Nanobody edits against a phage tail assembly protein

The target is a phage tail assembly protein from Acetobacteraceae.

Target sequence: MNTNREIPDYIKVAEDGSTVTVTLSRPVELDGVKRDTITLREPTAGEQKRFQVAPNAPAKVVADNEGKLFAALADGLTPENLDALPLRDYGRVQVGYSFFLD

Starting nanobody sequence: QVQLQESGGGLVQAGGSLRLSCTTSGFIFGILVTSWFRQAPGEEREFVGAISSIDGSTDYADSVKGRFTISRDNAKNTFYLQMNSLKTEDTAVYYCAASRYWSVENLKVSQVNYWGQGTQVTVSS

Predicted starting complex, target first:
């Protein structure tokens, strides 16, 4: 069966859809703790309201707000931790987050 | 919710150029691909081109390849369709689209999550 929604091998969506776990391309050290994965919880309606983007918002503001949102969803991580990820791993987190919106 | 707003449509002579803009707003996180589709009267909505927000990769329909370019404005939350060497066959309503689907290749109408209202492009001979 072919679908257009194949889940990449580095993404695991919880059976109830409440979390997404992202496997990093290699372990990273964040605030002295080695991590293989990052787990995001589903955002709340209040978070949707807080992180909305106005028309014509500057691209940097959009990117900074994304990092703040992901940090709010990833228990124990800060926006600075997300900024420290290798670029390919930040991209994996972006893909993982998109599975909440199905 | 996500809002998409197209602008820049109009009347242009064959061989001319036109630039469409799409501005996105609202809760946009999780949108991985933005794209353009078009629909002529009596026809199905057809893919024109797409760009990934992750890596900037693009794909285009064969009918527009080499003539149309999708880009984004790094200073604004805005995406563009530059249309050059326009033909009368390019006459259509053009729609900006946003998708949670993560690939630009073979993007289908069924994979679009949000549509703009459309902007008319008319190419006169």
């Amino acid at each position: 069966m072919n679908t257009n929604r194949e889940i990449p091998d580095y993404i695991k969506v919880a059976e109830d859809g409440s979390t997404v776990t992202v496997t990093l391309s290699r372990p990273v050290e964040l605030d002295g703790v080695k991590r293989d994965t990052i787990t995001l919880r589903e955002p709340t309606a209040g978070e949707q309201k807080r992180f909305q983007v106005a028309p014509n918002a500057p691209a940097k503001v959009v990117a900074d707000n994304e990092g703040k949102l992901f940090a709010a969803l990833a228990d124990g991580l800060t926006p600075e931790n997300l900024d420290a990820l290798p670029l390919r791993d930040y991209g994996r987190v972006q893909v993982g987050y998109s599975f909440f919106l199905d | 919710q996500v809002q998409l707003q197209e602008s820049g449509g109009g009347l242009v002579q064959a061989g001319g150029s036109l630039r469409l803009s799409c501005t996105t707003s609202g809760f946009i996180f999780g949108i991985l691909v933005t794209s353009w589709f078009r629909q002529a009267p009596g026809e199905e909505r057809e893919f024109v081109g797409a760009i990934s927000s992750i890596d900037g990769s693009t794909d285009y329909a064969d009918s527009v390849k080499g003539r149309f370019t999708i880009s984004r404005d790094n200073a604004k939350n805005t995406f563009y369709l530059q249309m050059n060497s326009l033909k009368t066959e390019d006459t259509a309503v053009y729609y900006c689209a946003a998708s949670r689907y993560w690939s630009v290749e073979n993007l289908k109408v069924s994979q679009v999550n949000y549509w703009g209202q459309g902007t008319q492009v008319t190419v006169s001979s």

Every structure and outcome here is a prediction, with no measurement of affinity behind it.

1. The edit I28->W, in CDR1 of the starting binder, makes the modelled interaction weaker. I28 rests against target V53, whereas the tryptophan mutant cannot be placed reliably on the target. The indole may be too bulky for a spot that suits a small branched side chain. The starting design remains the baseline.

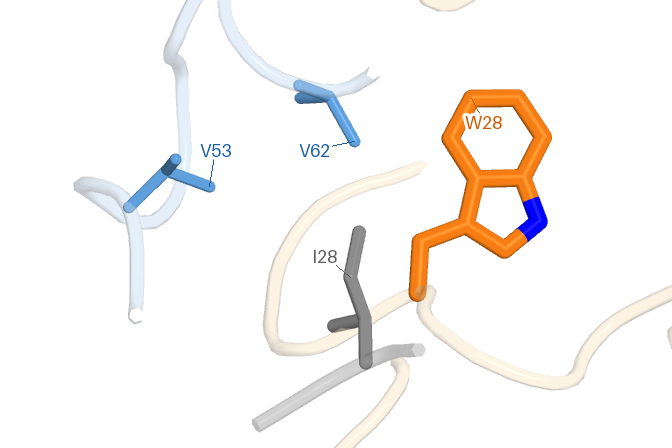
I28->W near target V53 and V62, with the old side chain in gray, the new one in orange and target residues in blue. These views use one predicted model apiece and draw its polar contacts as dashes; the text follows the consensus of the predictions, so the two can differ.

2. F29->M, also in CDR1, is disfavored by the calculation. F29 sits among target F51, V53, V62, N65, E66, L69 and Y97, and the mutant has no dependable binding arrangement. Methionine is still hydrophobic, so this pocket probably calls for the breadth and rigidity of a ring as well.

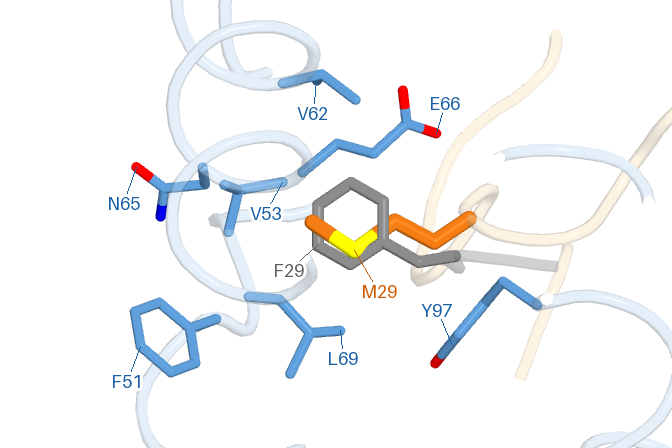
F29->M among target F51, V53, V62, N65, E66, L69 and Y97.

3. With W102->L in CDR3, the modelled interaction gets weaker. W102 lies against target P8, a common pairing of aromatic and proline rings. Leucine offers less surface and may fail to replace that contact, though the mutant's placement is too uncertain to show this.

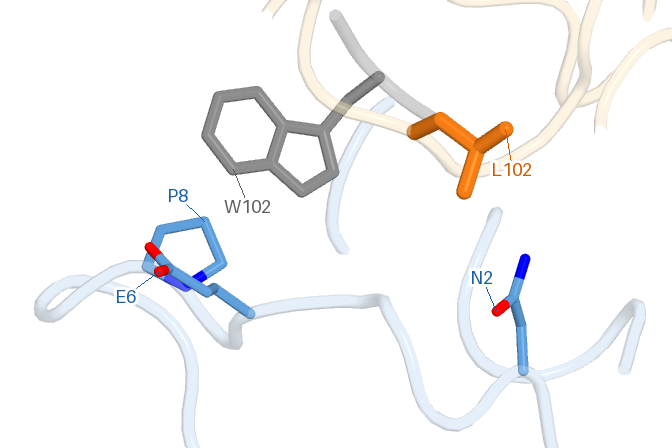
W102->L near target N2, E6 and P8.

4. The CDR1 edit L32->Q is disfavored by the calculation. L32 leans on a target helix at Q94, V95 and S98, while the glutamine mutant yields no trustworthy complex. A polar amide would plausibly be costly to bury against V95.

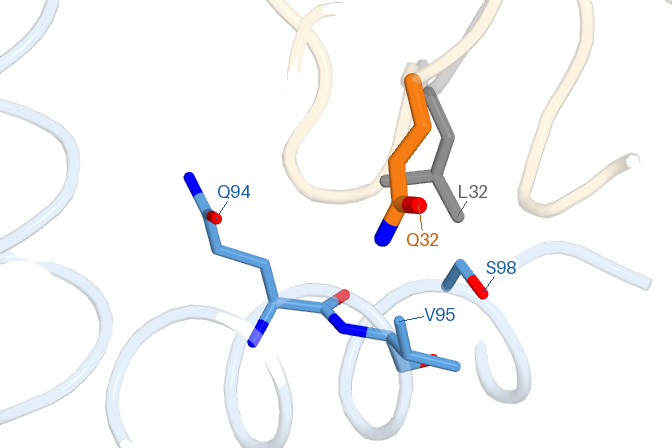
L32->Q, with the mutant laid onto the baseline's pose, beside target Q94, V95 and S98.

5. G30->M in CDR1 weakens the modelled interaction. G30 only grazes target Y97, S98 and L101, and with methionine the binder's position becomes uncertain. There may be little room for a side chain, or the loop may need a backbone shape that glycine adopts most easily.

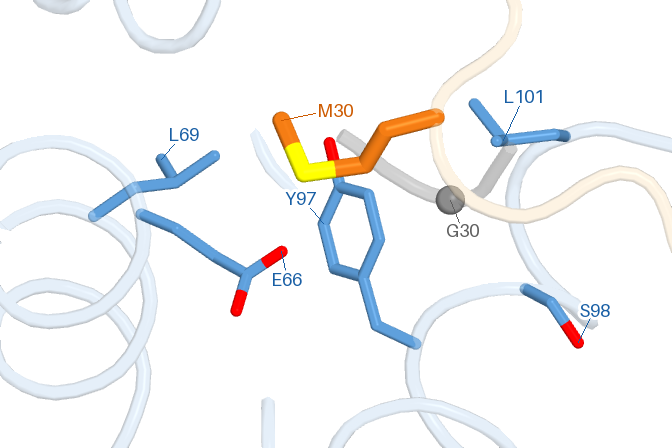
G30->M near target E66, L69, Y97, S98 and L101.

6. R100->H in CDR3 is favored by the calculation, and this mutant becomes the baseline. R100 forms a salt bridge with target D102 and a hydrogen bond to the backbone of target L101, but it also brings its positive charge close to target R5. H100 gives up both bonds, stays packed against L101 and makes a backbone hydrogen bond to R5. Relief of charge repulsion by the largely neutral histidine is a likely contribution. Elsewhere, binder I28 gains contact with target V62, while binder T23 and F29 lose their packing against target P55 and Y97, respectively.

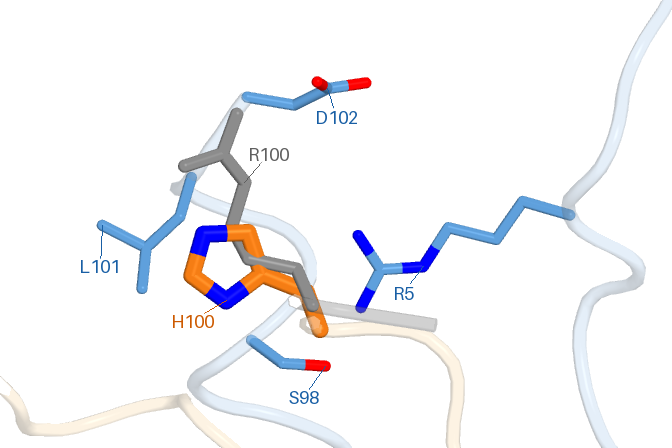
R100->H near target R5, S98, L101 and D102.

7. Adding S103->K in CDR3 makes the modelled interaction stronger. S103 has no persistent partner on the target, whereas K103 forms a salt bridge with target E6. The long, positively charged side chain appears to reach an acidic group that serine cannot. The baseline now carries H100 and K103.

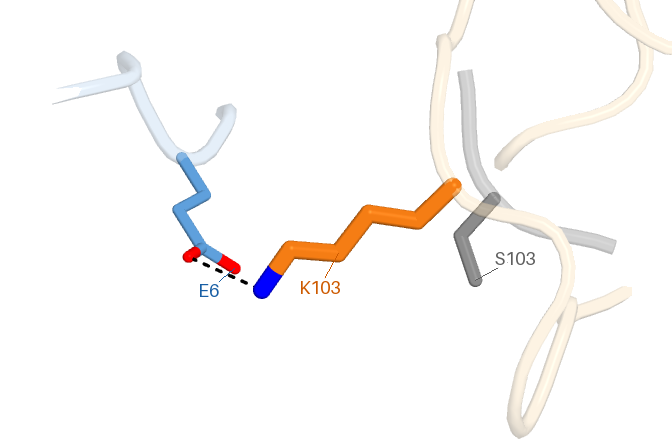
S103->K beside target E6.

8. This mutant combines F27->H in CDR1 with W102->L in CDR3, and the calculation favors it. In the baseline, F27 lies against target Q48 and Q52. H27 keeps the Q48 packing and hydrogen-bonds to target Y97 and to the backbone of target Q48 and F51, which a phenyl ring cannot do. W102 covers target E6, I7, P8 and V95, while L102 only brushes target Y10 and V95. CDR1 also closes around target V53, adding a backbone hydrogen bond from G26 and packing from I28 and F29. In exchange, binder Y101 and K103 lose their bonds to target E6, and binder L32 loses contact with target Q94. The histidine's hydrogen bonds are a plausible source of the gain, since W102->L alone is disfavored in mutant 3, but that is a different background and neither edit is isolated here. Both are carried into the new baseline.

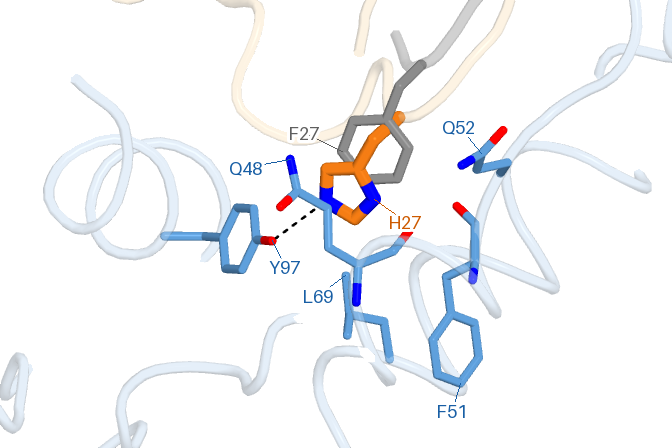
F27->H near target Q48, F51, Q52, L69 and Y97.

9. With G30->Y in CDR1, the modelled interaction gets much weaker. Glycine's faint contact with target Y97, S98 and L101 gives way to a complex that cannot be modelled with confidence. As with methionine, crowding or a distorted loop is a reasonable inference.

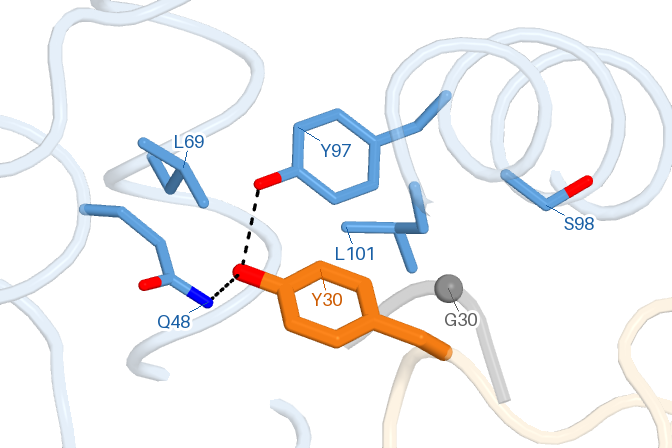
G30->Y near target Q48, L69, Y97, S98 and L101.

10. H100->N in CDR3 is disfavored by the calculation. N100 still touches target L101 but lacks the backbone hydrogen bond that H100 makes to target R5, and binder H27 gains packing against target Y97. Asparagine also avoids a positive charge near R5, so neutrality alone seems insufficient. The histidine ring may help position the loop for that bond.

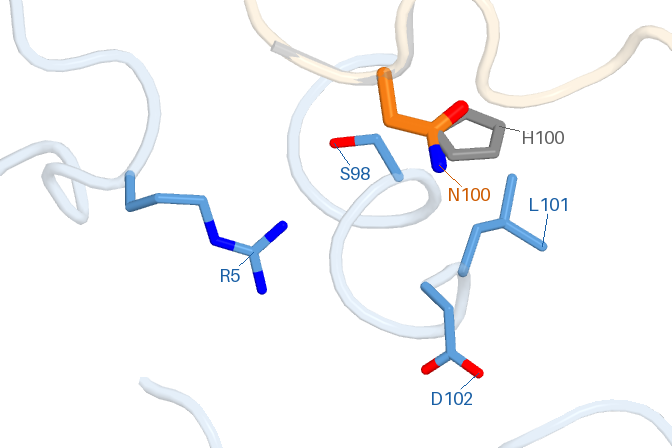
H100->N near target R5, S98, L101 and D102.

11. The edit L32->Y in CDR1 is strongly disfavored by the calculation. L32 contacts target V95 and S98. Y32 keeps S98, trades V95 for Q94 and hydrogen-bonds to target E66. Binder H27, H100 and Y101 pick up contacts with target Q52, D102 and R5, respectively. However, H27 loses its hydrogen bonds to target Q48 and Y97, and binder G26 loses its bond to target V53. The larger ring may shift CDR1 at a cost that the new contacts do not repay.

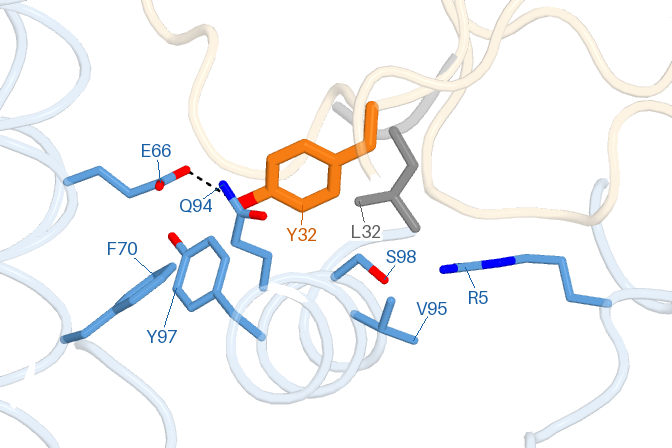
L32->Y near target E66, Q94, V95 and S98.

12. S53->L in CDR2 leaves the modelled interaction essentially unchanged, and the edit is not kept. Neither serine nor leucine makes lasting contact with the target, so the added hydrophobic surface apparently goes unused. Binder H27 gains packing against target Y97, and binder framework residue N77 loses its backbone hydrogen bond with target A57.

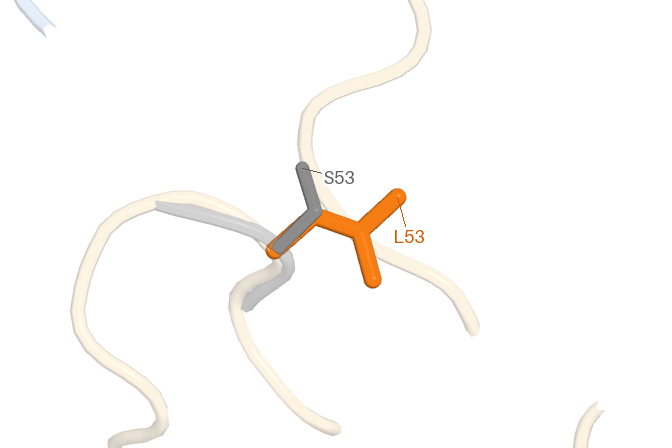
S53->L, with no target residue close enough to be drawn.

13. I28->L in CDR1 gives a weaker modelled interaction. Both isomers touch target V53, but in the mutant binder F29 loses its own V53 contact. Binder H27 also loses its hydrogen bond to the target Q48 backbone, while gaining packing against target Y97. Together with the tryptophan result, this suggests that isoleucine's particular shape helps seat its neighbors.

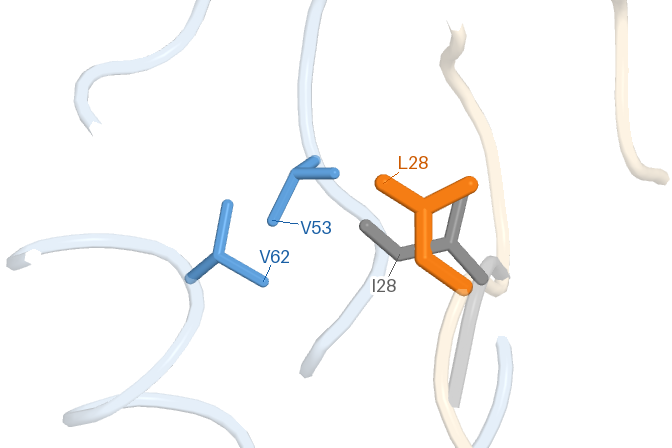
I28->L beside target V53 and V62.

14. After H27->I in CDR1, the modelled interaction is much weaker. Isoleucine lies against target Q48 and K49 but cannot make histidine's side-chain hydrogen bonds to target Q48, F51 and Y97. Binder F29 also loses contact with target V53 and V62, and binder N77 loses its bond to target A57. Removing the polar anchor seems to loosen the surrounding interface.

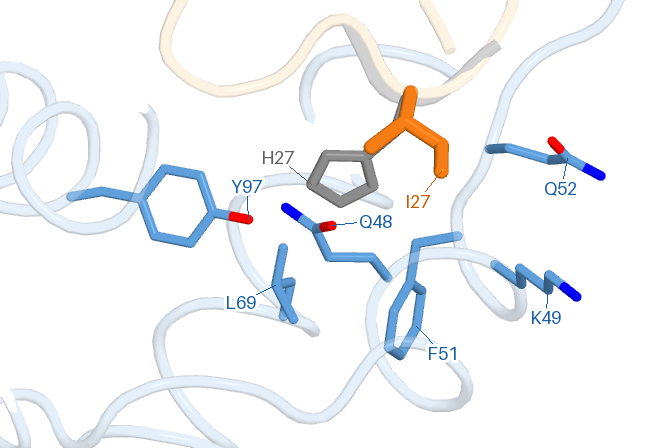
H27->I near target Q48, K49, F51, Q52, L69 and Y97.

15. L32->M in CDR1 is heavily disfavored by the calculation. Methionine touches target V95 and S98, just as leucine does. Binder H27 gains packing against target Y97 and binder N77 loses its bond to target A57, but the same shifts carry no evident cost in mutant 12. The contacts do not explain so large a drop.

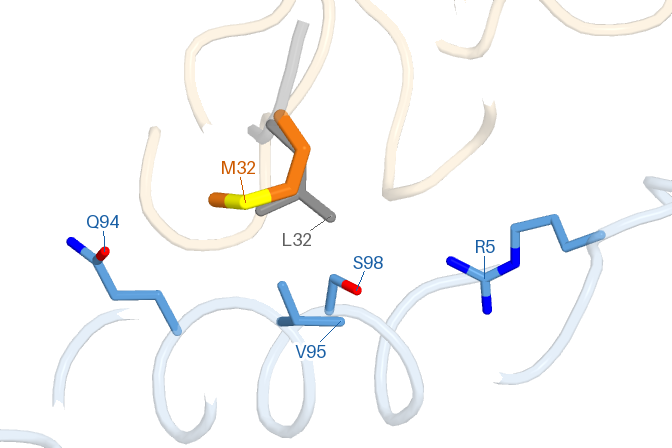
L32->M near target R5, Q94, V95 and S98.

16. Pairing G26->M in CDR1 with N113->H in CDR3 makes the modelled interaction much weaker. The backbone hydrogen bond between G26 and target V53 disappears, and M26 merely skims target Q52. Position 113 has only a marginal contact with target D102, before and after. Binder H27 leaves target Q48 for V53 and V62, and binder S25 loses contact with target P55. These shifts point toward a disturbed CDR1, although the effects of the two edits cannot be separated.

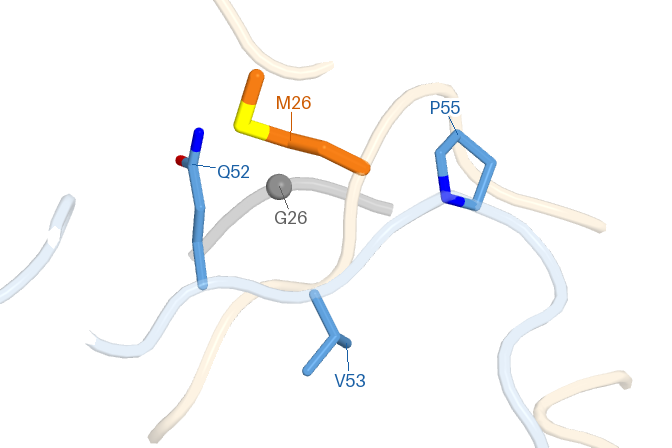
G26->M near target Q52, V53 and P55.

17. The CDR1 edit H27->V is strongly disfavored by the calculation. Valine contacts target Q48, K49 and Q52, but the hydrogen bonds to target Q48, F51 and Y97 are gone, and binder F29 again loses contact with target V53. The resemblance to the isoleucine mutant suggests that branched hydrophobic packing cannot replace histidine's polar ring.

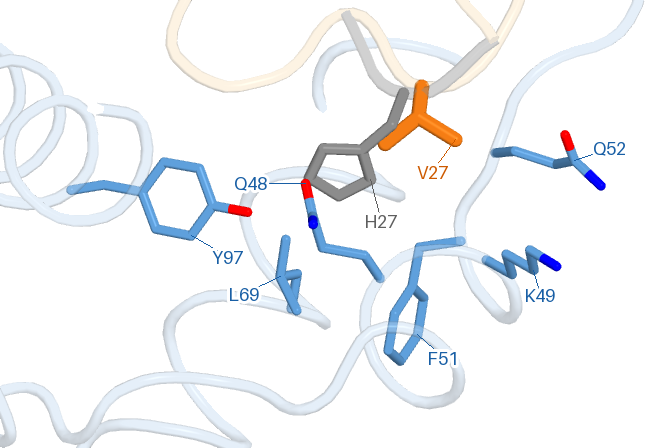
H27->V near target Q48, K49, F51, Q52, L69 and Y97.

18. G30->I in CDR1 greatly weakens the modelled interaction. Where glycine fits lightly against target Y97, S98 and L101, isoleucine leaves the binder without a credible placement. Flexible, aromatic and branched replacements are all disfavored, consistent with a need for glycine's small size or backbone freedom.

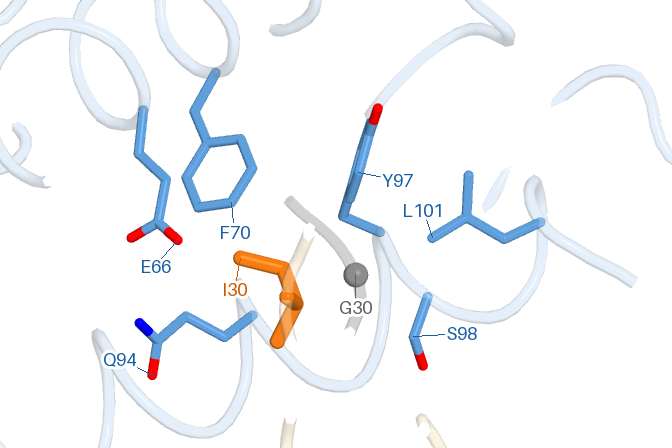
G30->I near target E66, F70, Q94, Y97, S98 and L101.

The best design overall is mutant 8, which carries F27->H, R100->H, W102->L and S103->K. The calculation favors it by a wide margin over the start, and its interface is predicted with confidence.

Final sequence: QVQLQESGGGLVQAGGSLRLSCTTSGHIFGILVTSWFRQAPGEEREFVGAISSIDGSTDYADSVKGRFTISRDNAKNTFYLQMNSLKTEDTAVYYCAASHYLKVENLKVSQVNYWGQGTQVTVSS

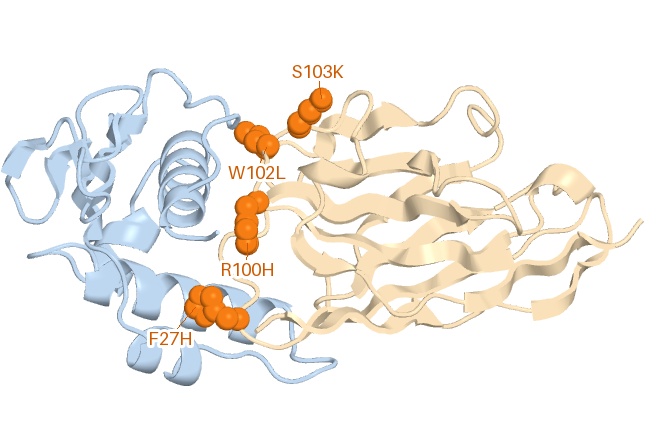
The whole final complex, with the target in pale blue, the binder in pale orange and the side chains that differ from the start as orange spheres.

Against this target, the predictions favor an interface carried mainly by CDR1. Binder position 27 suits a histidine that hydrogen-bonds to target Q48, F51 and Y97. Binder G26 and I28 hold target V53 through a backbone bond and side-chain packing, F29 fills the pocket lined by target F51, V62 and L69, and L32 meets target V95 and S98. Binder position 30 is best left as glycine. In the final model, support comes from binder I54 against target G91, Q94 and V95, and from framework residues T23, S25, A75 and N77 along the target stretch from A54 to V62.

In CDR3, the predictions prefer histidine at position 100, between target R5 and L101, over either arginine or asparagine. K103 is favored when introduced, but its salt bridge is absent from the final model, and L102 has no demonstrated benefit of its own. The predictions argue against adding a side chain at binder position 30, putting a branched hydrophobic residue at 27, or enlarging 28 or 32 to an aromatic ring. Even the conservative edits I28->L and L32->M are disfavored, which suggests that exact shape matters in CDR1 as well as hydrophobicity.